Client: The target is a nuclear transport factor 2 family protein from a bacterium, and the chain shown may be only one of its domains. Its sequence is MRKHPTMNIRSMAGLGLALIVPFSGCARAEPLSAATAESCAQQWASYVGQGKADELAKILDNSYEHIHGTGLVENKEEFLGALRSGARKYEPIELVEVNTRVLGECAVVTGKFALKVSIKGKMMEGVNRCSFVVAQTPQGPRIVSFQATAIRPAG
The binder is a 92-residue minibinder, and its starting sequence is SKIEDAKYELRIFAEQFALQEADKEETEDSEKAFDFMEDFEKKAEKKSEKDWEKFIDKLEKKYDKVYGKDDEDAQERFRDFKRRVRRILRRD

A model of the two together, with the target as the first chain:
Amino acid sequence: MRKHPTMNIRSMAGLGLALIVPFSGCARAEPLSAATAESCAQQWASYVGQGKADELAKILDNSYEHIHGTGLVENKEEFLGALRSGARKYEPIELVEVNTRVLGECAVVTGKFALKVSIKGKMMEGVNRCSFVVAQTPQGPRIVSFQATAIRPAG
Amino acid sequence: SKIEDAKYELRIFAEQFALQEADKEETEDSEKAFDFMEDFEKKAEKKSEKDWEKFIDKLEKKYDKVYGKDDEDAQERFRDFKRRVRRILRRD
Repeated sequence: MRKHPTMNIRSMAGLGLALIVPFSGCARAEPLSAATAESCAQQWASYVGQGKADELAKILDNSYEHIHGTGLVENKEEFLGALRSGARKYEPIELVEVNTRVLGECAVVTGKFALKVSIKGKMMEGVNRCSFVVAQTPQGPRIVSFQATAIRPAG
Repeated sequence: SKIEDAKYELRIFAEQFALQEADKEETEDSEKAFDFMEDFEKKAEKKSEKDWEKFIDKLEKKYDKVYGKDDEDAQERFRDFKRRVRRILRRD
């Protein structure tokens, strides 16, 4: 009765009040999930394609580097600055062929997108294959690197 | 084809040029250089190796008006473009 066996088994948690403190000495950030990493990449595509630099800034790490398909490297502030000033305006970006590999607190997200960007009124078009590096940071998941390769149109 | 590959290199260079100019005040020299690249690219499949060499020489003069010869980074970018295109045009 007091020996409510089911209760005793489950409320060994009464001793489980100590068991209910599962994080004693071992509070770590959660590992980065594939879904979270892909969400960061999709948010990147959404914000870039809408010119939402302030929203984009919140998901980029301060160490962010943007490597254009041309090989030009911009830091976070340079890339955001181009969006904010309107010097560079992207049409909507759809990431396709998305693949994600999670390596603990980091992930690599790869994909492909049609690039259509107006640079001082000159329309540039192409296809980029791309890679994102997403990392867990003290502020949550952040994109730390973007790299694109401009690929030739098929035949 | 060598022409398709050379056109691709010109397209990438033109985009690189546009990105470098994106946050600067627009100048007549930069517009002329970009338009020159666009016009040549549109007709590139009809152009000979000799036409490509003339294009590179003329583009270099326009490019130097935009950046100046003392801009080491800009000069390296142009030399790299020139080298890549010439390598393509001279292969078997």

Client: Where on the target does the binder sit, and how solid is the evidence?

Consultant: The site is mostly a strand surface, edged by loops and a little helix. Its greasy members include the target's Leu72, Leu115, Ile119, Met124, Ala150 and Ile151. Charged ones lie among them: Glu74 and Glu125 are acidic, while Arg88, Lys120, Lys122 and Arg152 are basic. Structures and binding effects alike are computed here, not measured at the bench. Each step changes the running best, meaning the best design so far, and a replacement is kept only if the prediction improves.

Client: Step 1 is isoleucine 12 to serine, in the binder's helix 1. Is binding lost with this replacement?

Consultant: Yes, binding is predicted to decline, so Ile12 stays. The contacts can't say why, because neither the starting design nor this variant is placed on the target with any confidence. Serine is smaller and more polar than isoleucine, so a loss of greasy surface is a possible reason, but only an inference.

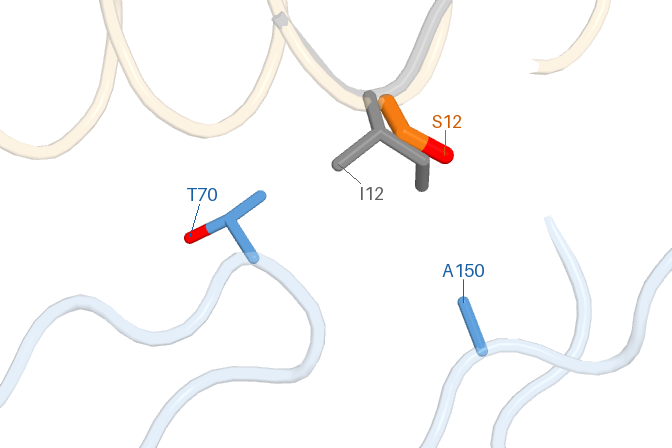
Isoleucine 12 to serine, with the old side chain in gray, the new one in orange and the target's Thr70 and Ala150 in blue. Each close-up shows one of several predicted models, with close polar atoms joined by dashes; only those that persist from model to model count as bonds in the text.

Client: Step 2 is tyrosine 8 to phenylalanine, also in helix 1. Does it hurt the binder's binding?

Consultant: No, it is predicted to help, and by a large margin. The replacement is carried forward. The model now places the binder confidently, with Phe8 resting against the target's Ala150, Ile151 and Arg152. There is no trustworthy earlier placement of Tyr8 to compare. The two side chains differ only by a hydroxyl group, so the likely reason is that a purely greasy ring suits Ala150 and Ile151 better.

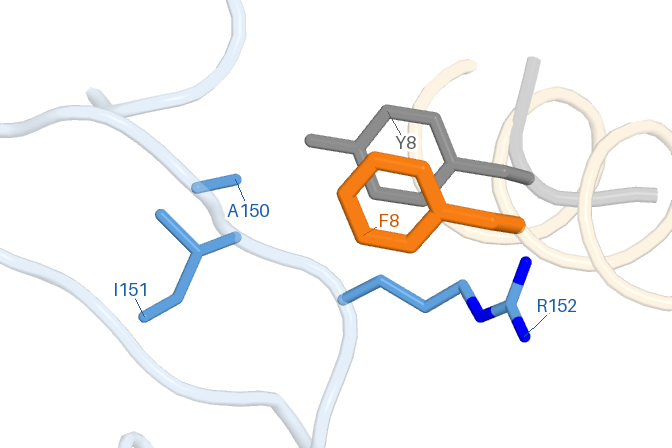
Tyrosine 8 to phenylalanine, beside the target's Ala150, Ile151 and Arg152.

Client: Step 3 pairs alanine 14 to lysine, in helix 1, with aspartate 64 to asparagine, in helix 3. Here is a statement: the pair would impair recognition of the target. True?

Consultant: Not true; recognition is predicted to improve plainly, and both replacements join the running best. The contacts don't explain it. Residue 14 only grazes the target's Met124, as alanine and as lysine, and residue 64 has no lasting contact in either form. Both changes make the binder less negative, which may matter, but the pair was made together and neither can be given the credit.

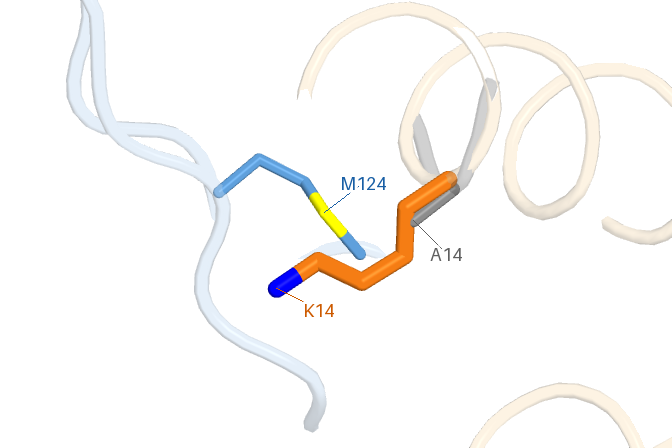
Alanine 14 to lysine, near the target's Met124.

Client: Step 4 joins leucine 19 to arginine and glutamate 21 to tryptophan, both in helix 1. Is binding lost with them?

Consultant: Yes, binding is predicted to decline, and the running best is unchanged. Leu19 lies against the target's His68, Thr70, Leu72 and Ile119. Arg19 gains a hydrogen bond to His68 but gives up Thr70 and comes close to Arg88, which is also positive. At position 21, the binder's backbone keeps its hydrogen bond to Lys120, and the tryptophan side chain adds contact with Lys122. The repulsion between Arg19 and Arg88 is a plausible cause, though the two changes were not separated.

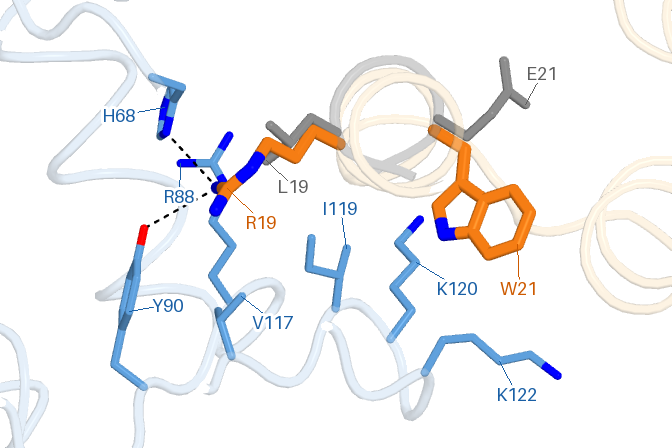
Leucine 19 to arginine and glutamate 21 to tryptophan, with the target's His68, Arg88, Ile119, Lys120 and Lys122 among the residues drawn.

Client: Step 5 is alanine 22 to glutamate, near the end of helix 1. Does it hurt the binder's binding?

Consultant: No, it is predicted to help plainly, and Glu22 enters the running best. Ala22 made only slight contact with the target's Ala87, Ile119 and Lys120. Glu22 reaches Arg88, forming a salt bridge, and also lies against Ile119. There are costs: it sits near the target's Glu74, which is also negative, and a salt bridge between the binder's Asp35 and the target's Lys122 disappears. The new attraction to Arg88 probably outweighs both.

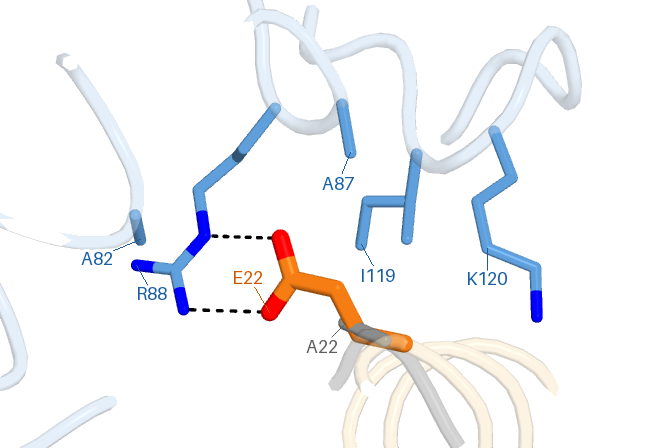
Alanine 22 to glutamate, with the target's Ala82, Ala87, Arg88, Ile119 and Lys120.

Client: Step 6 is glutamate 15 to lysine, in the middle of helix 1. The statement is that it would impair recognition of the target. True?

Consultant: True, recognition is predicted to be impaired, so Glu15 remains. Glu15 touches the target's Thr70 and Met124. Lys15 keeps both and adds Leu115, so direct contact has not shrunk. What goes missing is nearby: the side chain of the binder's Arg11 no longer hydrogen-bonds to the backbone of the target's Glu125. That loss may be the reason.

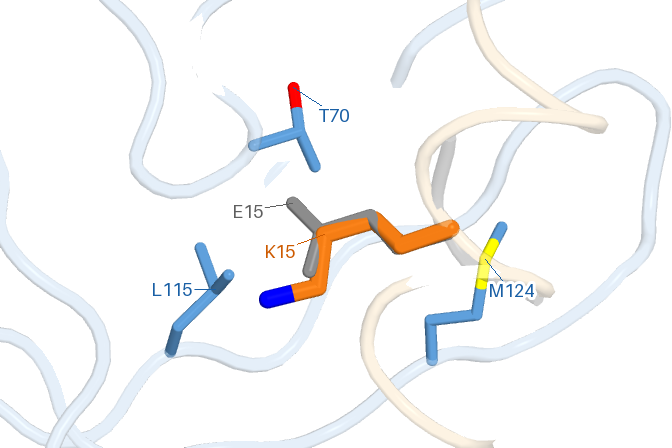
Glutamate 15 to lysine, beside the target's Thr70, Leu115 and Met124.

Client: Step 7 is alanine 18 to leucine, in helix 1. Is binding lost with it?

Consultant: No, it is predicted to be preserved, at about the same level, and the running best keeps Ala18. Alanine already meets the target's Ile119 and Met124, and leucine adds Lys122. Around it, the binder's Arg11 and Lys14 gain contact with Met124 and the salt bridge from Asp35 to Lys122 returns, while the binder's Phe34 loses its hold on Met124. Gains and losses may roughly cancel.

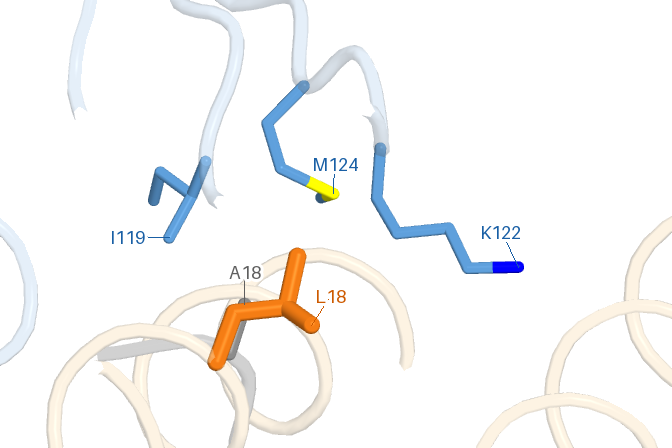
Alanine 18 to leucine, beside the target's Ile119, Lys122 and Met124.

Client: Step 8 is glutamate 4 to arginine, near the start of helix 1. Does it hurt the binder's binding?

Consultant: No, binding is predicted to be essentially unchanged, and Glu4 stays. That is notable, because Glu4 has a salt bridge with the target's Arg152, and Arg4 gives it up for a faint touch on Pro153. The salt bridge probably contributes little here.

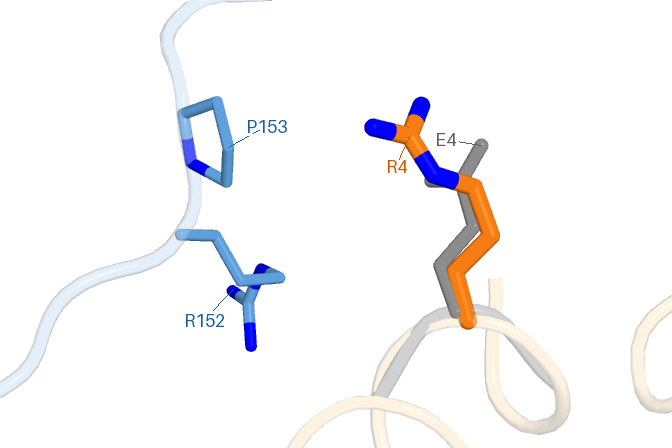
Glutamate 4 to arginine, near the target's Arg152 and Pro153.

Client: Step 9 returns to position 15, with glutamate 15 to tryptophan. The statement is that it would impair recognition of the target. True?

Consultant: True, recognition is predicted to be impaired, and Glu15 remains again. Trp15 covers more of the target than glutamate does, touching Gly69 and Leu115 as well as Thr70 and Met124. Yet the hydrogen bond from Arg11 to the backbone of Glu125 is lost, just as with lysine. Both larger side chains may disturb that neighbor, and extra contact does not make up for it.

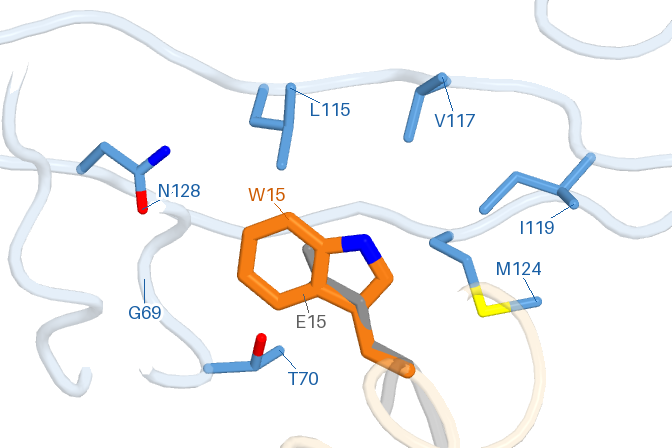
Glutamate 15 to tryptophan, with the target's Gly69, Thr70, Leu115 and Met124 among the residues drawn.

Client: Step 10 combines aspartate 5 to tyrosine with lysine 14 to methionine, both in helix 1. Is binding lost with them?

Consultant: Yes, binding is predicted to decline, and neither is kept. Asp5 has a salt bridge with the target's Arg152; Tyr5 still lies against that arginine but has no charge to offer it. Residue 14 merely brushes Met124 before and after. The lost salt bridge is the clearer change, but the pair leaves the blame unsettled.

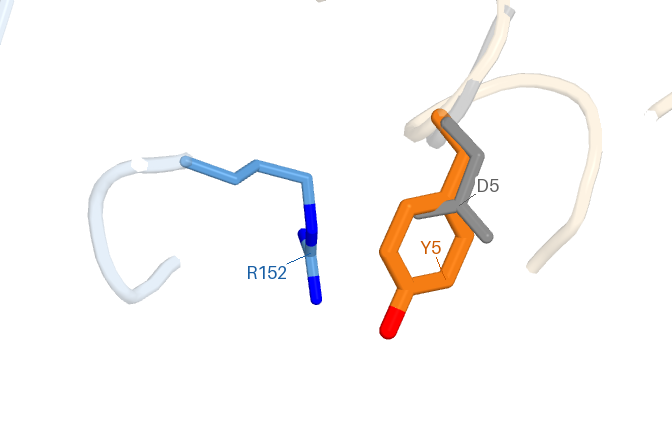
Aspartate 5 to tyrosine, beside the target's Arg152.

Client: Step 11 is lysine 54 to glutamate, in helix 3. Does it hurt the binder's binding?

Consultant: No, binding is predicted to be essentially unchanged, and Lys54 stays in the running best. Neither side chain has a lasting contact with the target, so even a reversal of charge probably has little to act on.

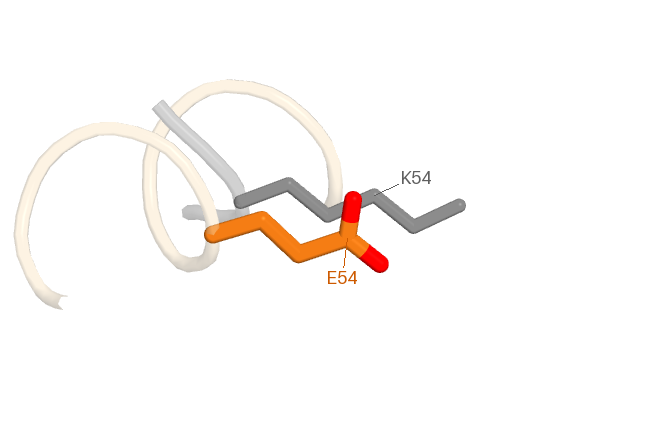
Lysine 54 to glutamate, with no target residue close enough to be drawn.

Client: Step 12 pairs glutamate 22 to aspartate, in helix 1, with glutamate 31 to proline, in helix 2. The statement is that the pair would impair recognition of the target. True?

Consultant: True, recognition is predicted to be impaired, and severely; both are dropped. Asp22 keeps the salt bridge with the target's Arg88 and the contact with Ile119, but it covers less of Arg88. Glu31 grazes Lys122, and Pro31 touches nothing steadily. Elsewhere Lys14 gains contact with Met124, Asp35 regains its salt bridge with Lys122, and the binder's Asp23 comes near the like-charged Glu74. These shifts look too small for so large a drop. Proline tends to disrupt helices, which may be the cause, but nothing here isolates it.

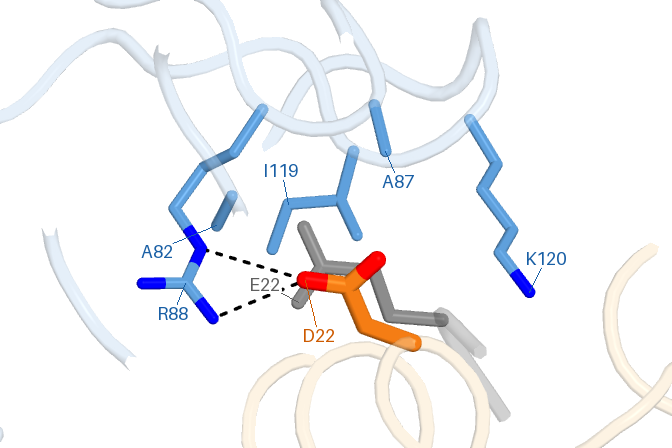
Glutamate 22 to aspartate, with the target's Ala82, Ala87, Arg88, Ile119 and Lys120.

Client: Step 13 is glutamate 4 to lysine. Is binding lost with it?

Consultant: No, it is predicted to hold at about the same level, and Glu4 stays. Lys4 loses the salt bridge with the target's Arg152 and makes only light contact with Arg152 and Gly155. Arginine gave the same result here, so this edge of the interface seems tolerant of charge.

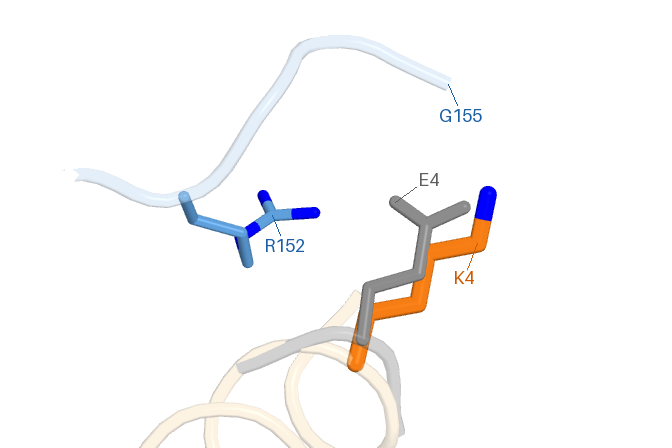
Glutamate 4 to lysine, near the target's Arg152 and Gly155.

Client: Step 14 is aspartate 35 to valine, in helix 2. Does it hurt the binder's binding?

Consultant: No, binding is predicted to be essentially unchanged, and Asp35 remains. In the running best it has no lasting contact with the target, and Val35 has none either. The salt bridge to Lys122 that comes and goes in other variants is absent here, so little is there to lose.

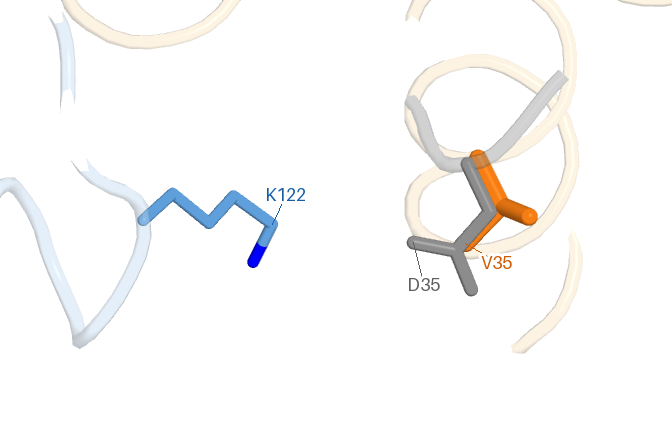
Aspartate 35 to valine, near the target's Lys122.

Client: Step 15 is phenylalanine 8 to glutamate. The statement is that it would impair recognition of the target. True?

Consultant: True, recognition is predicted to be impaired, and Phe8 stays. Glu8 still touches the target's Arg152 and gains Pro153, but it leaves Ala150 and Ile151. A charged side chain is probably a poor match for that greasy pair, and being near Arg152 does not compensate.

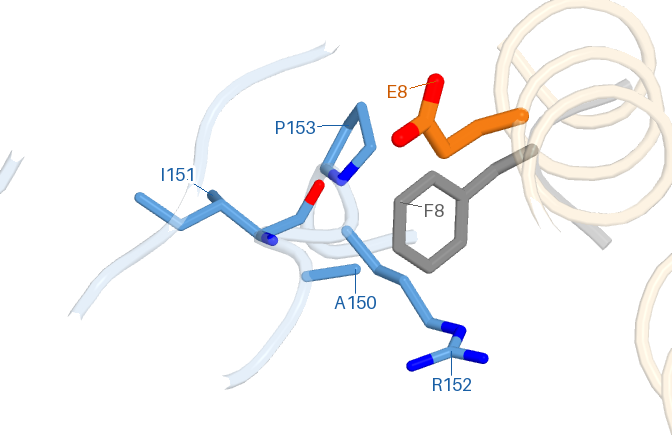
Phenylalanine 8 to glutamate, with the target's Ala150, Ile151, Arg152 and Pro153.

Client: Which design is the overall best?

Consultant: It is the one carrying Phe8, Lys14, Asn64 and Glu22, predicted to be far better than the start. Its sequence is SKIEDAKFELRIFKEQFALQEEDKEETEDSEKAFDFMEDFEKKAEKKSEKDWEKFIDKLEKKYNKVYGKDDEDAQERFRDFKRRVRRILRRD

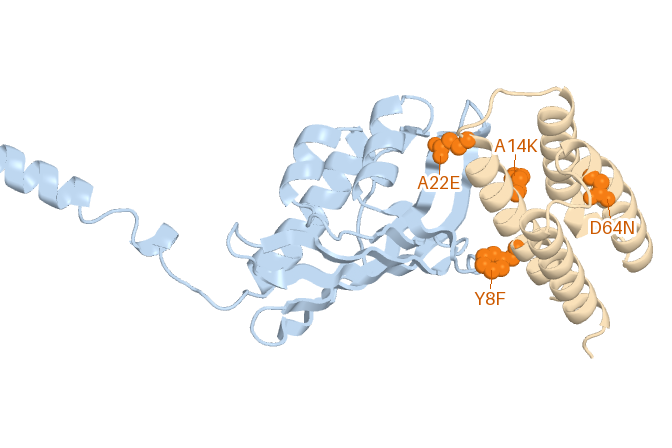
The whole final complex, with the target in pale blue, the binder in pale orange and the side chains that differ from the start as orange spheres.

Client: What does this target want from a binder?

Consultant: The predictions favor a helix 1 that is greasy where the target is greasy and charged where it is charged. Position 8 wants phenylalanine against Ala150 and Ile151; tyrosine and glutamate both fare worse. Ile12, which meets Thr70 and Ala150 in the final model, is better than serine. Leu19 fits among His68, Leu72 and Ile119, and arginine there is suspect, though it was tried only alongside another change. In helix 2, Phe34 adds contact with Lys122 and Met124, but it was never varied.

Position 22 wants an acid long enough to reach and cover Arg88. Glutamate beats alanine, while the case against aspartate is clouded by the proline that came with it. Position 15 favors glutamate over lysine or tryptophan, perhaps because it leaves Arg11 free to hold the backbone of Glu125. Asp5 probably helps through Arg152, again with some doubt, whereas position 4 tolerates either charge.

What to avoid is a positive charge near Arg88, a charged side chain against Ala150 and Ile151, and bulk added only for more contact. Proline within helix 2 is a risk too, though an unproven one.